# Designing a minibinder for the SPATA2 PUB domain

A charged glutamate stands out amid the phenylalanines, leucines and isoleucines of this largely helical site. It belongs to the target, the PUB domain of mouse spermatogenesis-associated protein 2 (SPATA2).

Target sequence: ALHCAFSMLETMAINLFLFPWKKEFRSIKTYTGPFVYYVKSTLLEKDIRAILRFMGYEPELGTVYKLKELVES

Starting binder, 93 residues: DNYNISKKNAKKVAKKLRKIFRKMYNLVASGEVTSEAELDAVVRELLAEMDSGKFKSFMSEKMPGITDRDFARLKNRLKGLAVLLKAHIRSLN

Modelled complex:
């Protein structure tokens, strides 16, 4: 419920800040995994978009978001 | 390939950030904050904490070279978590 969704997004927010070079954070697929289970099932799409933009992601392929803040060689 | 923070300092920063984020969460989860207006006030207080000299000194010590852009990113992360909590408050109506 709320605590699981918050904990997941909290961890994402902290990890994106501390470890922006990690390749697993360069994109988020909103159609798979824990994201679907905890976040997408409980929120309106507009709220999901707002959250992801605040985390530094931009939509690329509808259900895929790419981290815009990160520049890697 | 860019490694800007030690594991020890990363743990300390993560712990500090988690404390800040959990202040907001705990107030909503406990039922102390029940409106978006009340949550907005909490967010403003937490943003001010992130602008404080005490917080900036802590972060500069743990993450040498931290920039104003990095602080803006942190403040945005707080705002993102607040969106989740606002959606929760709306669902209770």

That glutamate, target Glu10, forms a salt bridge with binder Arg22, while binder helices 1 and 4 cover the surrounding surface. Every structure and effect on binding described here is predicted by computation, not measured.

Each mutant is made from the baseline, the best design so far, and compared with it. Changes carry forward only when the baseline is replaced. Residues are the binder's unless marked as the target's.

## 1. What happens on changing asparagine 2 to leucine, alanine 10 to phenylalanine, arginine 73 to leucine and lysine 79 to tryptophan?

Result: The set is computed to be neutral. Loop residue Leu2 settles against target Pro20 and Trp21, and Phe10 in helix 1 adds target Leu18. In helix 4, Trp79 keeps target Phe54, while Leu73 trades a salt bridge with target Glu69 for contact with target Val71. Hydrophobic gains may offset polar losses.

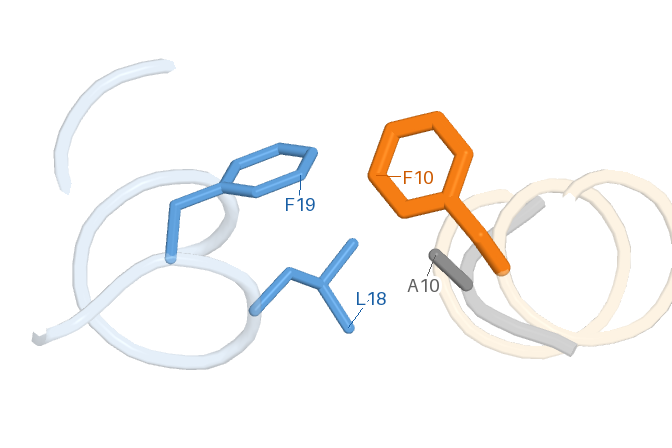
Alanine 10 to phenylalanine beside target Leu18 and Phe19, with the old side chain gray, the new one orange and target residues blue. Each close-up shows one of several predicted models, with close polar atoms joined by dashes; the text goes by what most predictions agree on, which may be fewer bonds.

## 2. What does histidine 88 to tyrosine do?

Result: Predicted affinity stays about level. Either ring rests against target Leu2 from helix 4, suggesting that both do the same job.

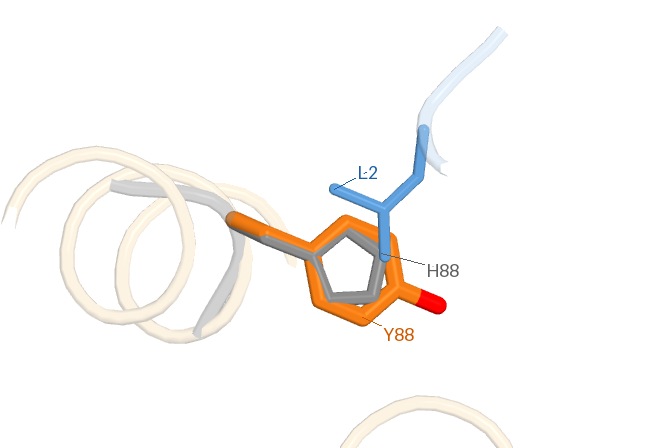
Histidine 88 to tyrosine beside target Leu2.

## 3. How do asparagine 76 to phenylalanine and alanine 87 to methionine fare?

Result: This helix 4 pair is expected to leave affinity much the same. Phe76 meets target Phe54 as asparagine did, and the longer Met87 reaches target Leu43 and Asp47. Losses elsewhere, including Arg77's hydrogen bond to the backbone of target Ala13, may cancel any benefit.

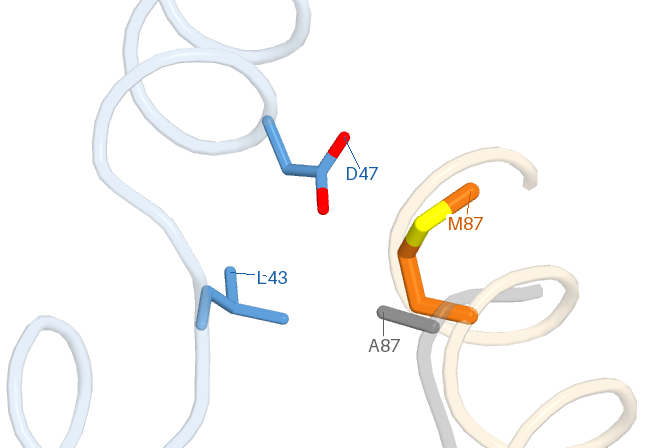
Alanine 87 to methionine near target Leu43 and Asp47.

## 4. What follows from aspartate 1 to serine and tyrosine 3 to phenylalanine?

Result: The pair is expected to enhance affinity and becomes the baseline. In the N-terminal loop, Asp1 had no lasting partner, whereas Ser1 grazes target Pro20. Tyr3 only brushed target Trp21, but Phe3 lies against target Phe17. Shedding a charge and a ring hydroxyl may suit this hydrophobic patch, though neither change is tested alone.

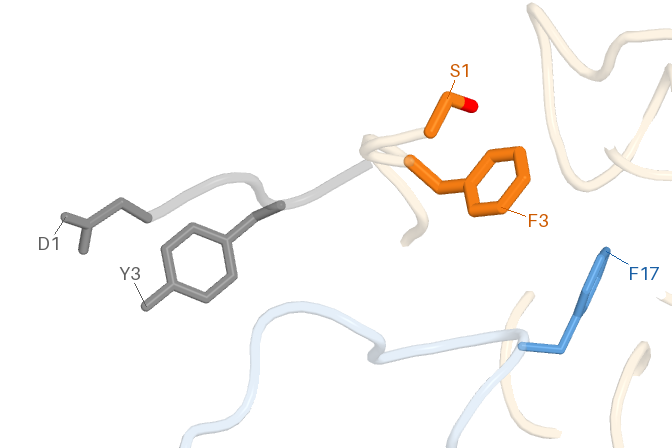
Tyrosine 3 to phenylalanine and aspartate 1 to serine, with target Phe17 and the old binder overlaid on the new pose.

## 5. What about alanine 14 to threonine and valine 83 to tryptophan?

Result: Little change in affinity is expected. Thr14 in helix 1 engages target Ile14 more fully. Trp83 in helix 4 keeps valine's partners and adds a hydrogen bond to target Asp47, but Leu84 loses target Leu2. The larger ring appears to be merely tolerated.

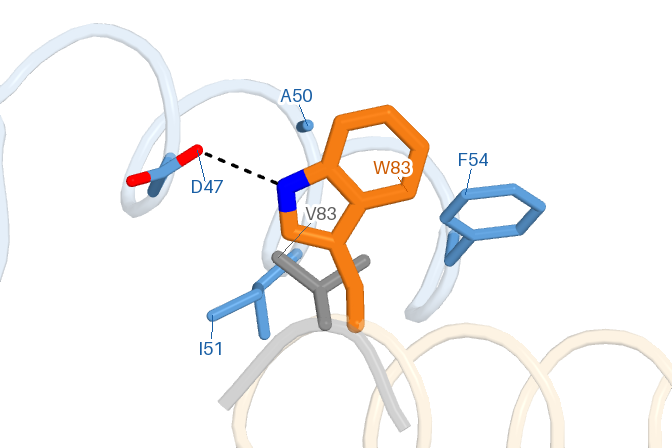
Valine 83 to tryptophan among target Asp47, Ala50, Ile51 and Phe54.

## 6. How do leucine 78 to valine and glycine 80 to alanine compare with the baseline?

Result: Together they are computed to be neutral. Position 78 in helix 4 has no steady target partner either way. The methyl group of Ala80 meets target Ile51, Phe54 and Met55, which glycine only skimmed, while Phe3 leaves target Phe17.

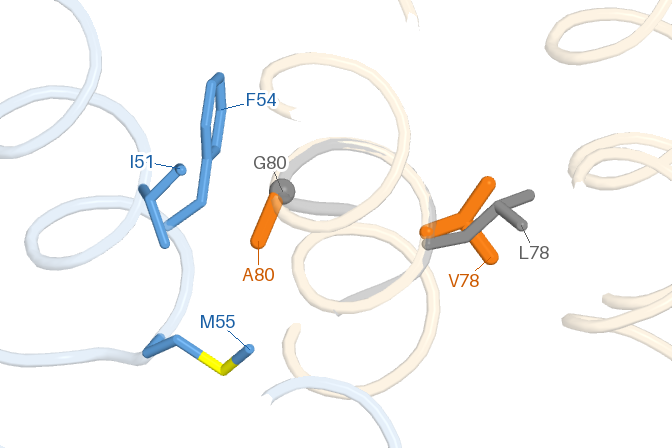
Glycine 80 to alanine and leucine 78 to valine, with target Ile51, Phe54 and Met55.

## 7. What is the effect of arginine 18 to isoleucine and alanine 87 to tyrosine?

Result: This mutant is expected to reduce affinity. Ile18 in helix 1 still touches target Glu10 and Ile14 but offers the glutamate no positive charge. Tyr87 extends much farther than alanine, contacting target Thr42, Leu43 and Leu44 and hydrogen bonding to that threonine's backbone. Methionine was tolerated at 87, so the rigid ring or the lost charge at 18 may be responsible.

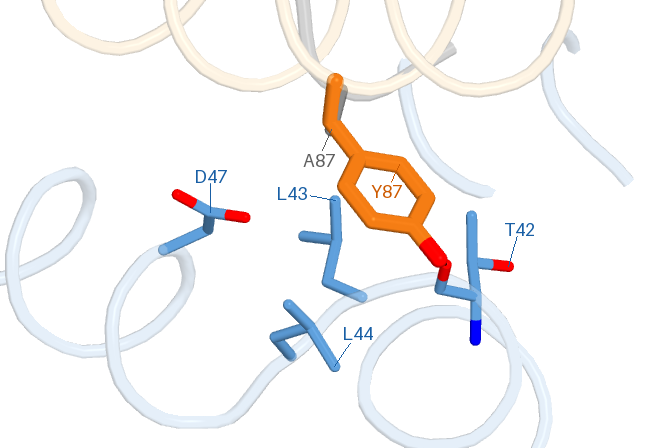
Alanine 87 to tyrosine near target Thr42, Leu43, Leu44 and Asp47.

## 8. What comes of serine 35 to threonine?

Result: The computed effect is neutral. Neither side chain at this loop position makes lasting contact with the target.

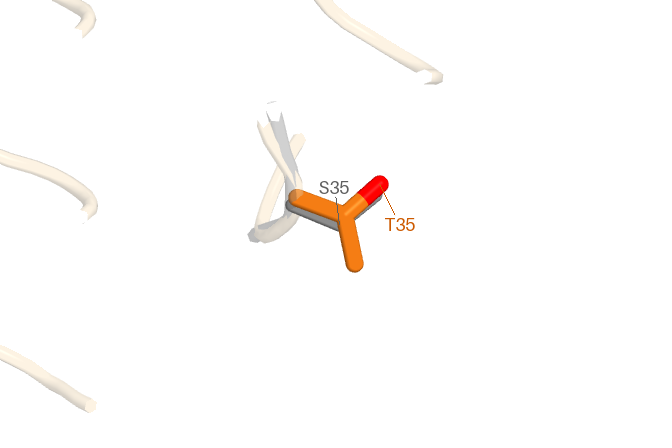
Serine 35 to threonine, with no target residue near enough to draw.

## 9. What do leucine 46 to glycine, phenylalanine 71 to leucine, arginine 77 to alanine and glycine 80 to alanine do together?

Result: They are computed to be slightly favorable, and all four enter the baseline. Positions 46 in helix 2 and 71 in helix 4 stay off the interface. Ala77 gives up arginine's hydrogen bonds to the target backbone and its salt bridge with target Glu69. Ala80 again meets target Ile51, Phe54 and Met55, and Arg73 gains a hydrogen bond to the backbone of target Leu16. These contacts do not clearly explain the gain, and no single change can claim it.

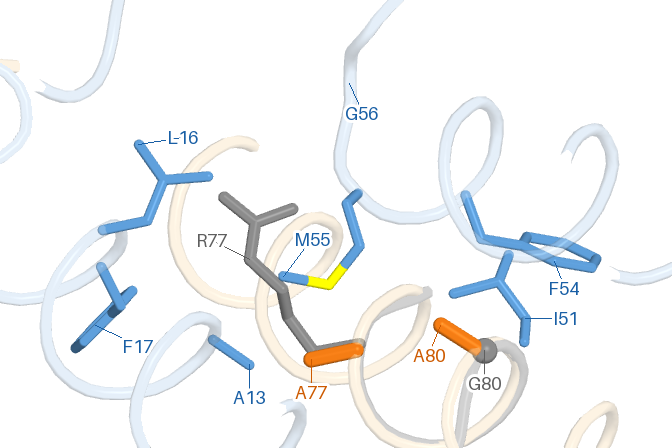
Arginine 77 to alanine and glycine 80 to alanine, with target residues including Ala13, Leu16, Ile51, Phe54 and Met55.

## 10. How does asparagine 76 to glycine fare?

Result: Affinity is expected to hold roughly steady. Helix 4 loses most of this position's contact with target Phe54, while Phe3 finds target Pro20 and Trp21. The asparagine side chain seems dispensable.

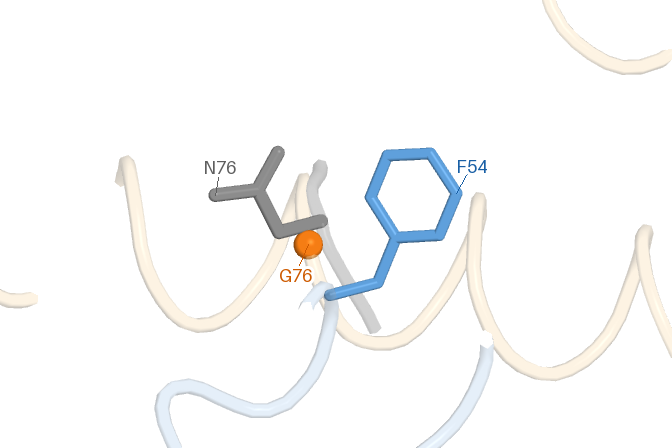
Asparagine 76 to glycine beside target Phe54.

## 11. What follows from asparagine 4 to histidine and methionine 59 to leucine?

Result: The pair is computed to make little difference. Loop residue His4 just reaches target Trp21, where asparagine had no steady contact. Leu59 in helix 3 preserves methionine's contact with target Phe17, apparently an even hydrophobic exchange.

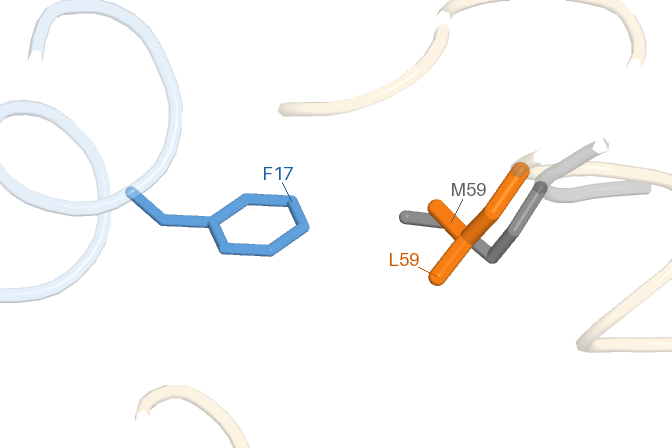
Methionine 59 to leucine beside target Phe17.

## 12. What does arginine 73 to lysine do?

Result: No clear shift in affinity is predicted. Lysine retains the positive charge and the salt bridge with target Glu69. It loses contact with target Phe17 and the hydrogen bond to target Leu16, suggesting that these contribute little.

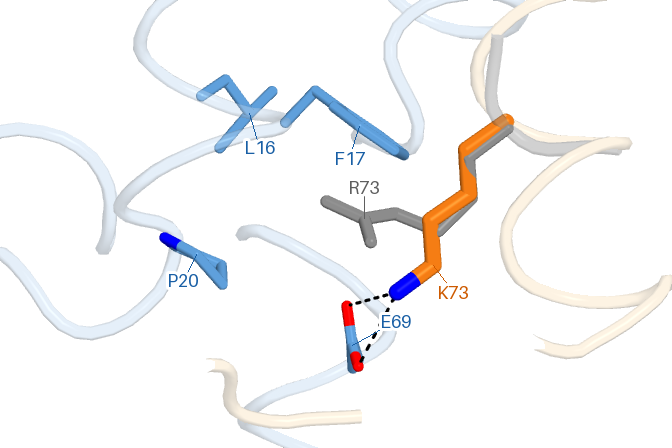
Arginine 73 to lysine near target Leu16, Phe17, Pro20 and Glu69.

## 13. What about aspartate 70 to methionine and arginine 73 to valine?

Result: This helix 4 combination is computed to be neutral. Met70 leans on target Phe17, which aspartate hardly reached, and on target Ser73. Binder Val73 forfeits arginine's salt bridge and hydrogen bond. Either the methionine compensates or those polar contacts matter little.

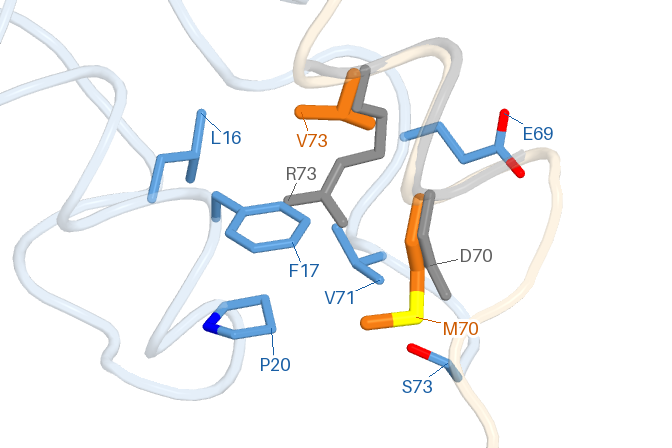
Arginine 73 to valine and aspartate 70 to methionine, with target residues including Phe17, Glu69 and Ser73.

## 14. What happens with arginine 73 to tyrosine, leucine 74 to threonine, leucine 81 to asparagine and valine 83 to isoleucine?

Result: These helix 4 changes are computed to be unfavorable. Tyr73 exchanges the salt bridge for broader packing and a hydrogen bond to the backbone of target Ala13, while Ile83 keeps valine's partners. Thr74 puts a polar group beside target Phe17. Asn81 stays by target Phe6 and bonds to the backbone of target Glu10 but loses target Leu9. Replacing leucines with polar residues on a hydrophobic surface is a plausible cause, though not isolated.

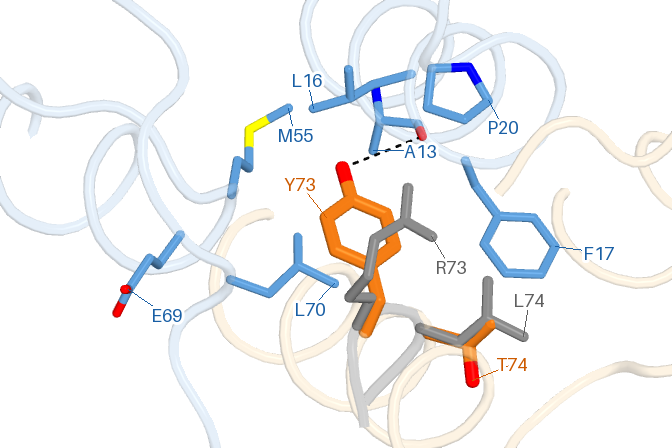
Arginine 73 to tyrosine and leucine 74 to threonine, with target residues including Ala13, Leu16, Phe17, Met55 and Glu69.

## 15. What is the effect of alanine 80 to glycine?

Result: Restoring glycine is expected to enhance affinity slightly, and this mutant becomes the baseline. Gly80 only grazes target Ile51 and Phe54, but Leu81 regains target Met55 and Met24 reaches target Phe6. Removing the methyl may let the helices settle differently. Alanine's small cost could have been masked by the accompanying changes in mutants 6 and 9.

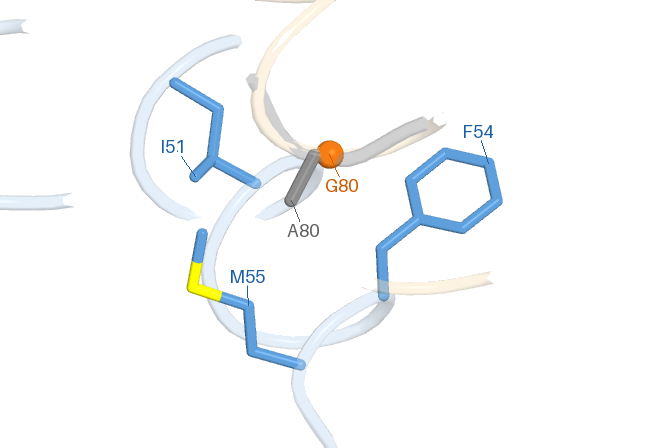
Alanine 80 to glycine near target Ile51, Phe54 and Met55.

## What does this target want from a binder?

Mutant 15 is the best design overall, computed to be far more favorable than the start. It carries aspartate 1 to serine, tyrosine 3 to phenylalanine, leucine 46 to glycine, phenylalanine 71 to leucine and arginine 77 to alanine.

Final sequence: SNFNISKKNAKKVAKKLRKIFRKMYNLVASGEVTSEAELDAVVREGLAEMDSGKFKSFMSEKMPGITDRDLARLKNALKGLAVLLKAHIRSLN

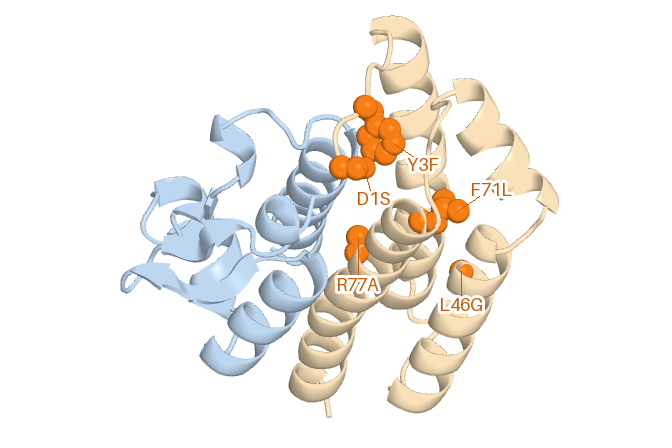
The final complex, with the target pale blue, the binder pale orange and side chains that differ from the start as orange spheres.

The predictions favor a broad hydrophobic face. In helix 1, Leu17, Phe21, Met24 and Tyr25 cover target Leu2, Phe6, Ile14 and Phe17. Met59, Met63 and Leu74 also gather around target Phe17, while Leu81, Val83, Leu84 and Leu85 span the surface from target Phe6 to target Phe54. Arg22, Arg73 and Arg90 pair with target Glu10, Glu69 and Asp47, respectively, although position 73 accepts other residues. Many of these positions were never varied, so their roles are inferred from contacts.

The predictions also favor Ser1 with Phe3 and, slightly, glycine over alanine at 80. They argue against the combination that makes positions 74 and 81 polar, and against Ile18 with Tyr87. Larger side chains at 10, 76, 79 and 83 bring no predicted gain in the combinations tried, so added contact alone is a poor guide at this site.